The target was the ATP synthase epsilon chain from an Oscillospiraceae bacterium, a small subunit of the enzyme that makes ATP. Its binding site was a largely hydrophobic face of strands and loops, bordered by a helical region rich in arginine. The binder was an 82-residue miniprotein with three helices. All structures and binding outcomes here are computed predictions, not assay results.

Target sequence: MSEFLFEIITPSKQFFKGQAEQVICQTTDGEMGILKGHGTMVATLTIGEIRIKTGGEWKNAYISGGFMEVRNDEVLVFSNCCEWPEEIDEAKAEESRRKAAELMLHEQNVREHRHNEITLARAMARLKVKKEYRNVR

Starting binder: DDDDDDDDLSEEELEELLDELEKAVKARKKFMKKHGIKNNLDPDQIRRFGRDMLDEAYDENGGIDKDARKELRAFIKMIAKR

Structure prediction before any mutation:
């Protein structure tokens, strides 16, 4: 059993801490999978799903980006917002997705475009996490 | 609602907060380098994350959040503390 210590910290709480067999996350360089023995590195995480294989089972969560440090059989993630599927309000996320998509049809400048793009990404990531959780169960 | 210039972060305040974030992440980069860890973090990526985080704080409550600075500072403090 090849495990490493994995921890996700947010300003309000320790979102996760435990042994993991694998972590799959989204980085500025694309999707990345971390196994025990992964080379040391630091990466910027993007808005998306994070998947954690722990206790022989996969868990998924929403993460709003952050920084990941990989070292010596330890992986540490700093993020400002993380949510388990049970914490996600699907109706609110769908409304956010629909609203952001509609606003993008009428936006007038680069700032509004970036804002709506980020809002859409957050909503889609939350919806993906919720739908995957529901489909596995 | 409207573009209220008095309630927005000034560009100077934003740059100061992004500088603080970059310093905190770079301090961790120095620590990791001391332990032989390669660090590929790009300052532009760090600052982009900070800007996106401020946008998230404003957006999650359906409007402008006066505490966006406080939330970014809490994140910076968390990084510096650990």
């Amino acid at each position: 059993m090849s495990e490493f210590l994995f921890e996700i910290i947010t300003p309000s709480k320790q979102f996760f801490k435990g042994q993991a067999e694998q972590v799959i996350c989204q980085t500025t360089d694309g999707e990345m999978g971390i196994l025990k023995g992964h080379g040391t590195m630091v990466a910027t995480l993007t808005i998306g799903e994070i998947r954690i294989k722990t206790g022989g089972e996969w868990k998924n969560a929403y993460i709003s980006g952050g920084f990941m440090e990989v070292r010596n059989d330890e992986v540490l993630v700093f993020s400002n917002c993380c949510e388990w599927p049970e914490e996600i309000d699907e109706a609110k996320a769908e409304e956010s997705r629909r609203k952001a998509a509609e606003l993008m049809l009428h936006e007038q400048n680069v700032r509004e475009h970036r804002h709506n793009e980020i809002t859409l990404a957050r909503a889609m990531a939350r919806l993906k996490v919720k739908k995957e959780y529901r489909n596995v169960r | 609602d409207d573009d209220d210039d008095d309630d927005d972060l000034s560009e100077e305040e934003l740059e100061e907060l992004l500088d603080e974030l970059e310093k905190a992440v770079k301090a961790r980069k120095k620590f990791m380098k001391k332990h032989g860890i390669k660090n590929n973090l790009d300052p532009d990526q760090i600052r982009r994350f900070g800007r996106d985080m401020l946008d998230e704080a404003y957006d999650e409550n359906g409007g402008i959040d006066k505490d966006a600075r406080k939330e970014l500072r809490a994140f910076i403090k968390m990084i510096a503390k650990r």

Residues belong to the binder unless marked as the target's.

## Variant 1

L21→F + R28→Q + F31→I altered the first helix. R28 had formed a salt bridge with target E69 and lain against target F78, while L21 and F31 only grazed the target. The variant scored far below the start and could not be placed reliably. Losing the salt bridge was a plausible cause, since glutamine is uncharged.

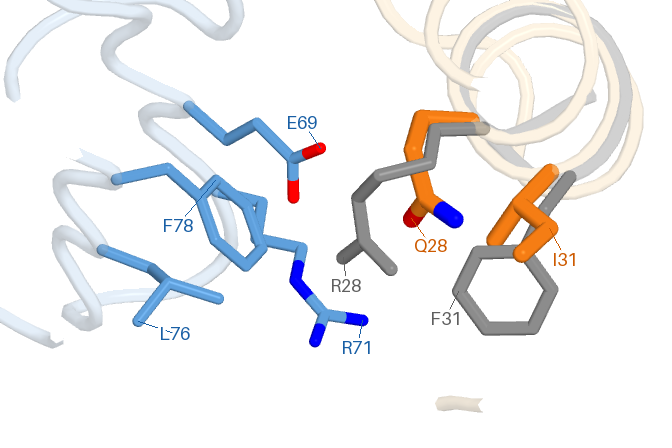
R28→Q and F31→I overlaid on the earlier pose near target E69, R71 and F78, with old side chains gray, new ones orange and target residues blue. Only one of the repeated predictions is pictured each time, with dashes for its possible hydrogen bonds; a bond that most other predictions lack is treated as absent in the text.

## Variant 2

In L41→I + F49→S + E60→S + F75→E, L41 had touched target V42 and A43, F49 target G65 to F67, and F75 target P11, F67 and F78. E60 had no steady partner. The calculation strongly disfavored the combination and found no dependable pose. Trading two aromatic rings for polar groups probably stripped the interface of its hydrophobic center.

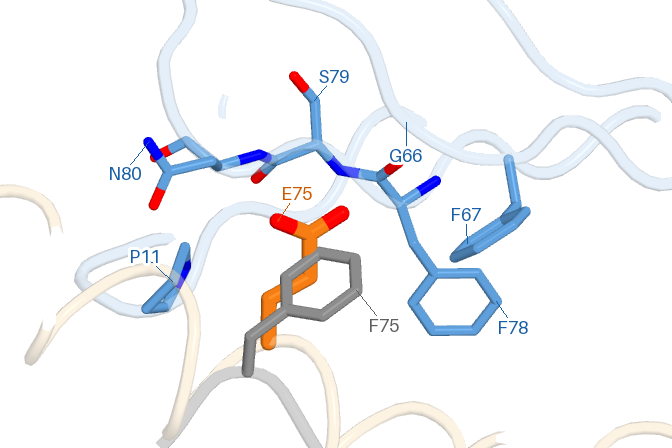
F75→E near target P11, F67 and F78.

## Variant 3

L41→S + Q45→L + F49→H changed two of those hydrophobic residues, along with Q45, which had hydrogen-bonded to target T28. The set was predicted to be very damaging, leaving the binding mode uncertain. Serine and histidine likely covered the nonpolar surface poorly, and leucine could not supply the hydrogen bond.

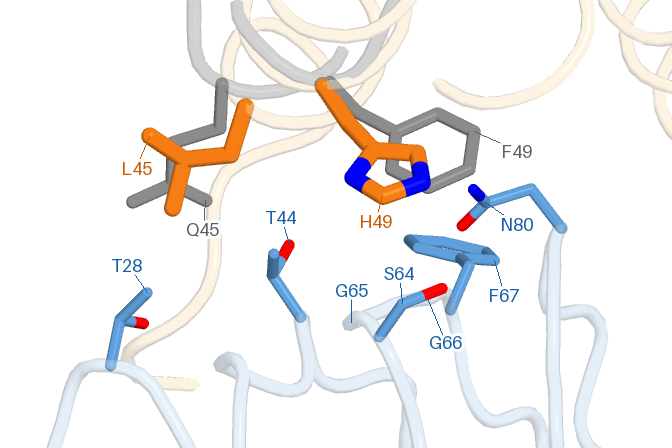
F49→H and Q45→L near target T28, G66 and F67.

## Variant 4

N40→L + A57→T + E60→M involved a loop residue that skimmed target V42 and two second-helix residues without steady contacts. This variant scored above the start and became the best design so far. The contacts at these positions were essentially unchanged and did not explain the gain.

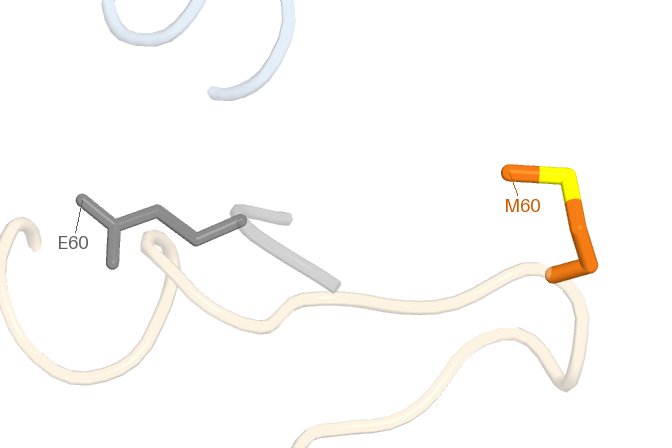
E60→M, with the old binder overlaid on the new pose and no target residue close enough to draw.

## Variant 5

Next came F31→I + I46→E + M78→Q + R82→I. F31 had rested against target R71, I46 against target F67, and M78 against target I9 to P11 and F78. R82 had paired with target E7. The result fell far below the best design so far, with no trustworthy pose. Polar groups facing hydrophobic surface and the lost salt bridge could each have contributed.

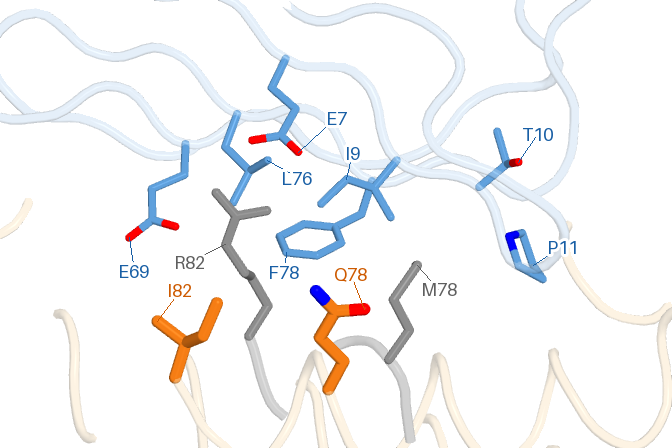
M78→Q and R82→I near target E7, I9 and F78.

## Variant 6

M32→R + H35→E + L72→I replaced a methionine lying against target V42 and E69, a histidine just reaching target R71, and a leucine without steady contacts. The calculation favored the variant, and all three replacements were kept. R32 retained both neighbors and added a salt bridge to target E69, while E35 met target R71 and hydrogen-bonded to target N72. Better charge matching may have outweighed lost contacts elsewhere, including that of I46 with target F67.

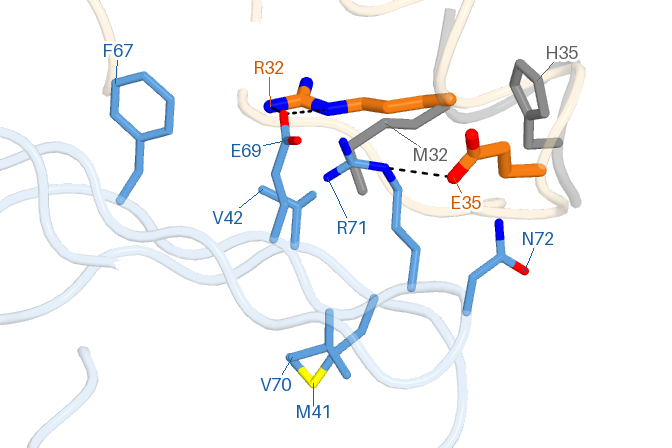
M32→R and H35→E near target E69, R71 and N72.

## Variant 7

Before L41→M + R48→E + M53→F, L41 touched target V42 and F67, R48 sat near the like charge of target R114, and M53 contacted target N80. The variant scored below the best design so far. E48 did form a salt bridge with target R114, and F53 reached target P11. However, M41 lost target V42, and G36 lost a backbone hydrogen bond to target T40, so a loosened loop may have offset the additions.

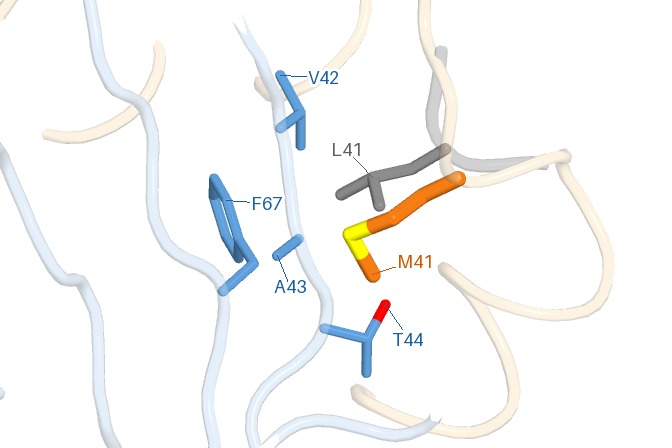
L41→M near target V42 and F67.

## Variant 8

Of the positions in F31→R + P43→D + D59→E, only D59 had a steady contact, a salt bridge to target R122. The change was predicted to be advantageous and was carried forward. E59 kept the bridge, R31 and D43 found no steady partners, and R28 gained contact with target F67. These modest shifts offered no clear explanation.

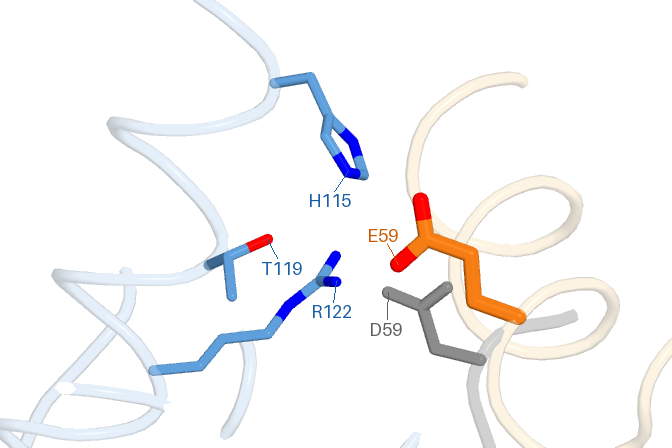
D59→E near target H115, T119 and R122.

## Variant 9

I37→M + R48→Q + I79→F changed residues lying against target T40 and R71 (I37), near target R114 (R48), and against target F78 (I79). The calculation disfavored it. M37 spread across target T40 to V42 and E69, and F79 reached target F67, but V25 and R28 lost that ring. The bulkier phenylalanine may have displaced useful contacts.

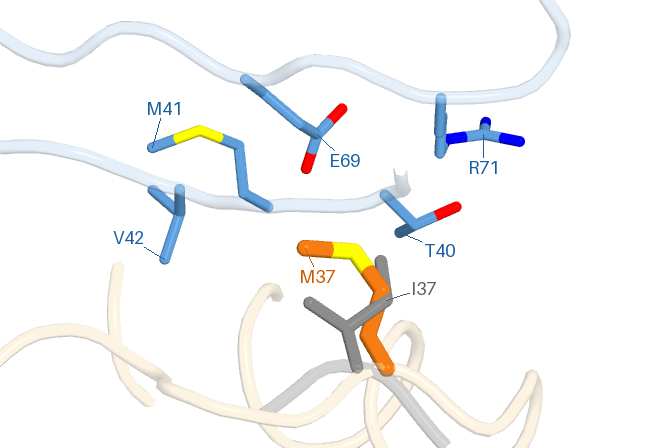
I37→M near target T40, M41, V42 and E69.

## Variant 10

E56→N + E59→L + E71→L removed three acids. E56 had hydrogen-bonded to target S64 and N80, E59 had paired with target R122, and E71 had touched target P11 and S12. The variant scored far below the best design so far, and its placement was unresolved. Withdrawing two negative charges near target R122 was a likely cost.

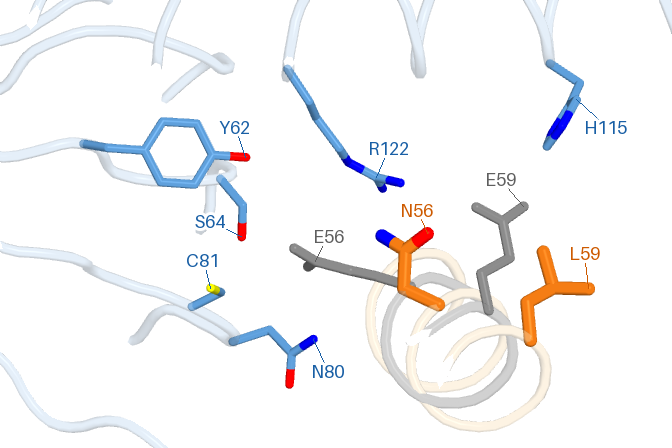
E56→N and E59→L overlaid on the earlier pose near target S64, N80 and R122.

## Variant 11

K23→E + R32→A + L41→M + R48→E combined two replacements from variant 7 with changes at K23, which lacked steady contacts, and R32, which bridged to target E69. The set was predicted to be tolerated, with no real gain, and was not kept. A32 lost its bridge, M41 retained only target F67, and E48 paired with target R114. R28 drew closer to target E69, perhaps compensating.

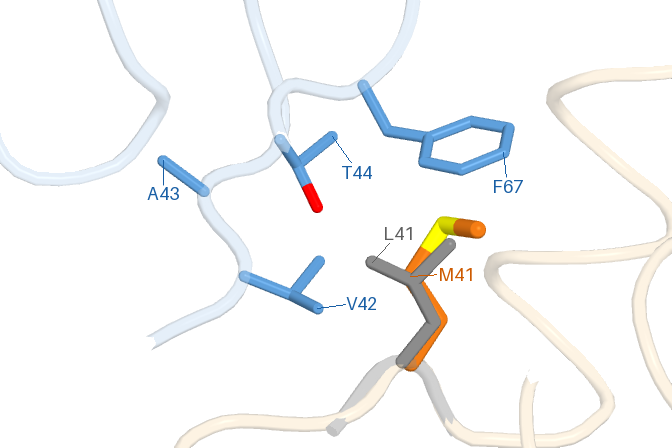
L41→M beside target V42, A43 and F67.

## Variant 12

In R48→F + F75→S + R82→Q, R48 had neighbored target R114, F75 had covered target I9 to P11 and F78, and R82 had bridged to target E7. The calculation strongly disfavored the variant and gave no reliable complex. As in variant 2, losing the ring at 75 probably left a hydrophobic patch uncovered, though the lost bridge may also have mattered.

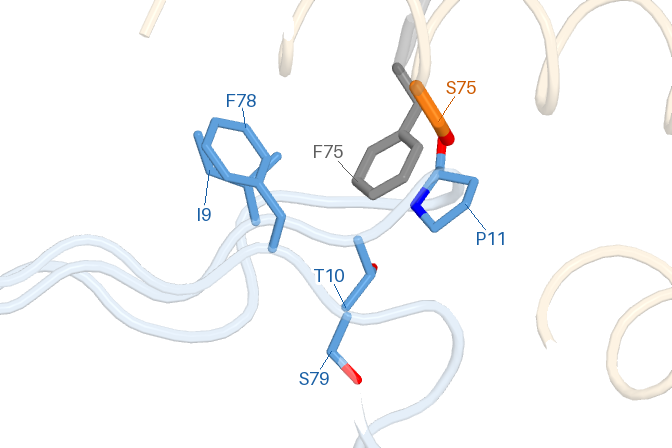
F75→S overlaid on the earlier pose near target I9, P11 and F78.

## Variant 13

K38→R + F49→Y + M53→Q altered a loop lysine with no steady partner, the ring against target G66 and F67, and the methionine against target N80. This was predicted to be severely damaging, and no convincing pose emerged. Both second-helix replacements brought polar groups into the interface, where burying them may have been costly.

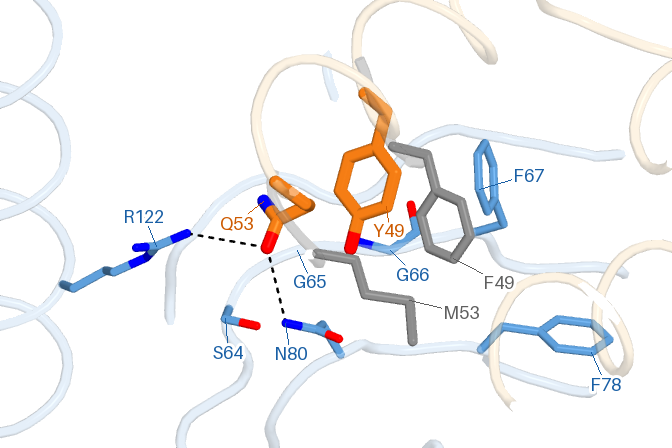
F49→Y and M53→Q near target G66, F67 and N80.

## Variant 14

R28→K + F49→Y + D52→E made three conservative replacements. R28 had contacted target F67, E69 and F78, F49 target G66 and F67, and D52 only brushed target I118 and R122. The variant scored far below the best design so far. K28 kept the salt bridge, Y49 kept its neighbors, and E52 engaged target I118 and R122, but V25 and position 28 lost target F67, and L41 lost target V42. Tyrosine, shared with variant 13, was the leading suspect, its hydroxyl perhaps fitting poorly.

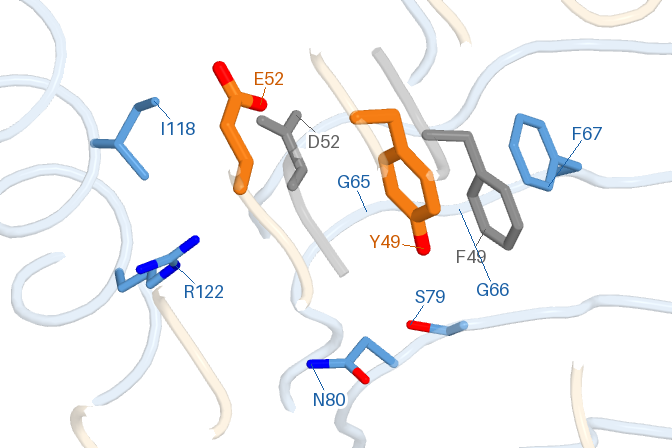
F49→Y and D52→E near target G66, F67, I118 and R122.

## Variant 15

M53→V + E56→M + E71→L changed the residues at target N80 (M53), S64 and N80 (E56), and P11 and S12 (E71). The variant scored level with the best design so far and was set aside. V53 still touched target N80, L71 grazed target P11, and M56 traded hydrogen bonds for contact with target C81 while staying against N80 and R122. Neither acid seemed essential here, which pointed to E59→L or the short N56 in variant 10.

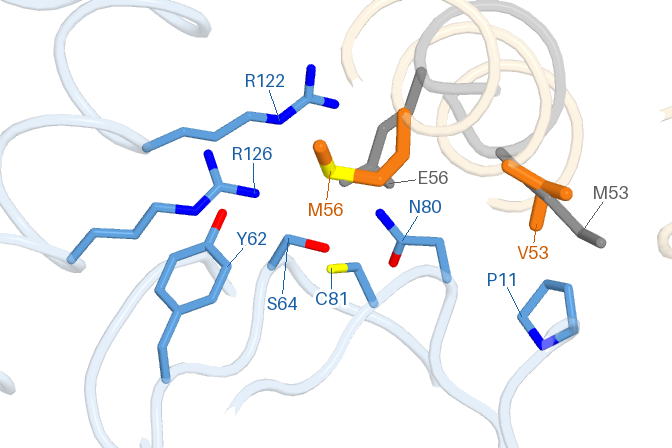
E56→M and M53→V near target N80, C81 and R122.

## Variant 16

In K29→L + N39→V + L41→M + M53→F, K29 had lacked steady contacts, N39 had skimmed target V42, L41 had touched target V42 and F67, and M53 target N80. The calculation favored the variant, and all four replacements were kept. L29 and V39 settled against target V42, and K38 gained a backbone hydrogen bond to it. M41 held target F67, and F53 added target P11. Since M41 and F53 had also appeared in the disfavored variant 7, the new hydrophobic cover for target V42 plausibly made the difference, although R48 was also retained here.

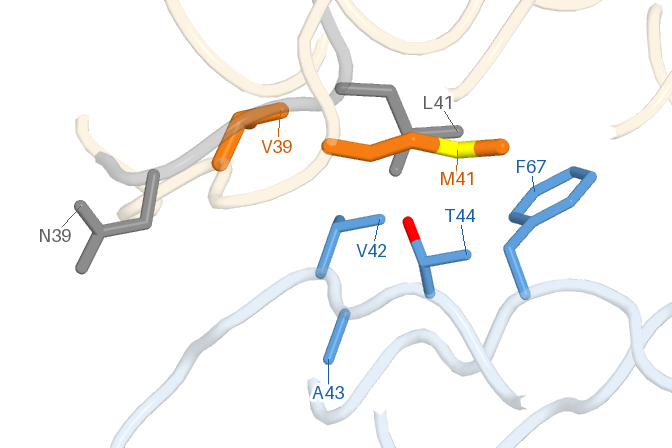
L41→M and N39→V near target V42 and F67.

## What the predictions favored

Variant 16 was the best design overall, accumulating the replacements of variants 4, 6, 8 and 16. It scored far above the start, with a confidently predicted interface.

Final binder: DDDDDDDDLSEEELEELLDELEKAVKARLKRRKKEGIKVLMDDDQIRRFGRDFLDETYEMNGGIDKDARKEIRAFIKMIAKR

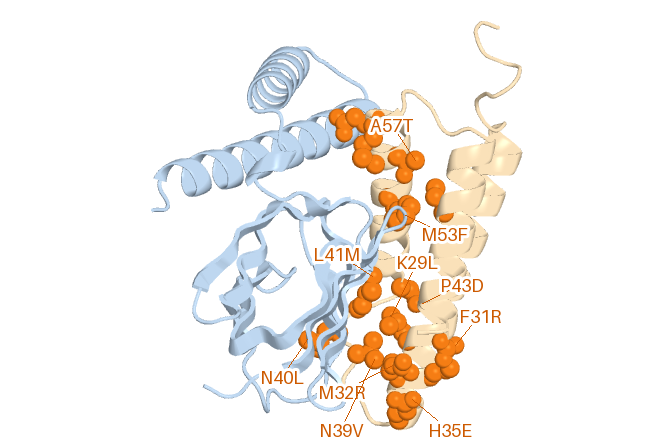
The final complex, with the target pale blue, the binder pale orange and side chains that differ from the start as orange spheres.

The predictions favored a hydrophobic center: phenylalanine at 49 against target G66 and F67, and at 75 against target I9 to P11 and F78, supported by V25, M41, F53, M78 and I79. They also favored aliphatic residues at 29 and 39 around target V42, beside backbone hydrogen bonds from the binder's loop.

At the rim, the favored design matched charges, with R28 and the more dispensable R32 at target E69, E35 at target R71, R82 at target E7, and D55 and E59 at target R122. Position 56 accepted either glutamate or methionine.

The replacements to avoid were polar ones at 49 or 75, even tyrosine at 49. Variants that gave up R28, E59 or R82 also scored far lower, while those relieving the like-charge pairing at 48 never scored higher. Because replacements always came in groups, each of these preferences remained an inference.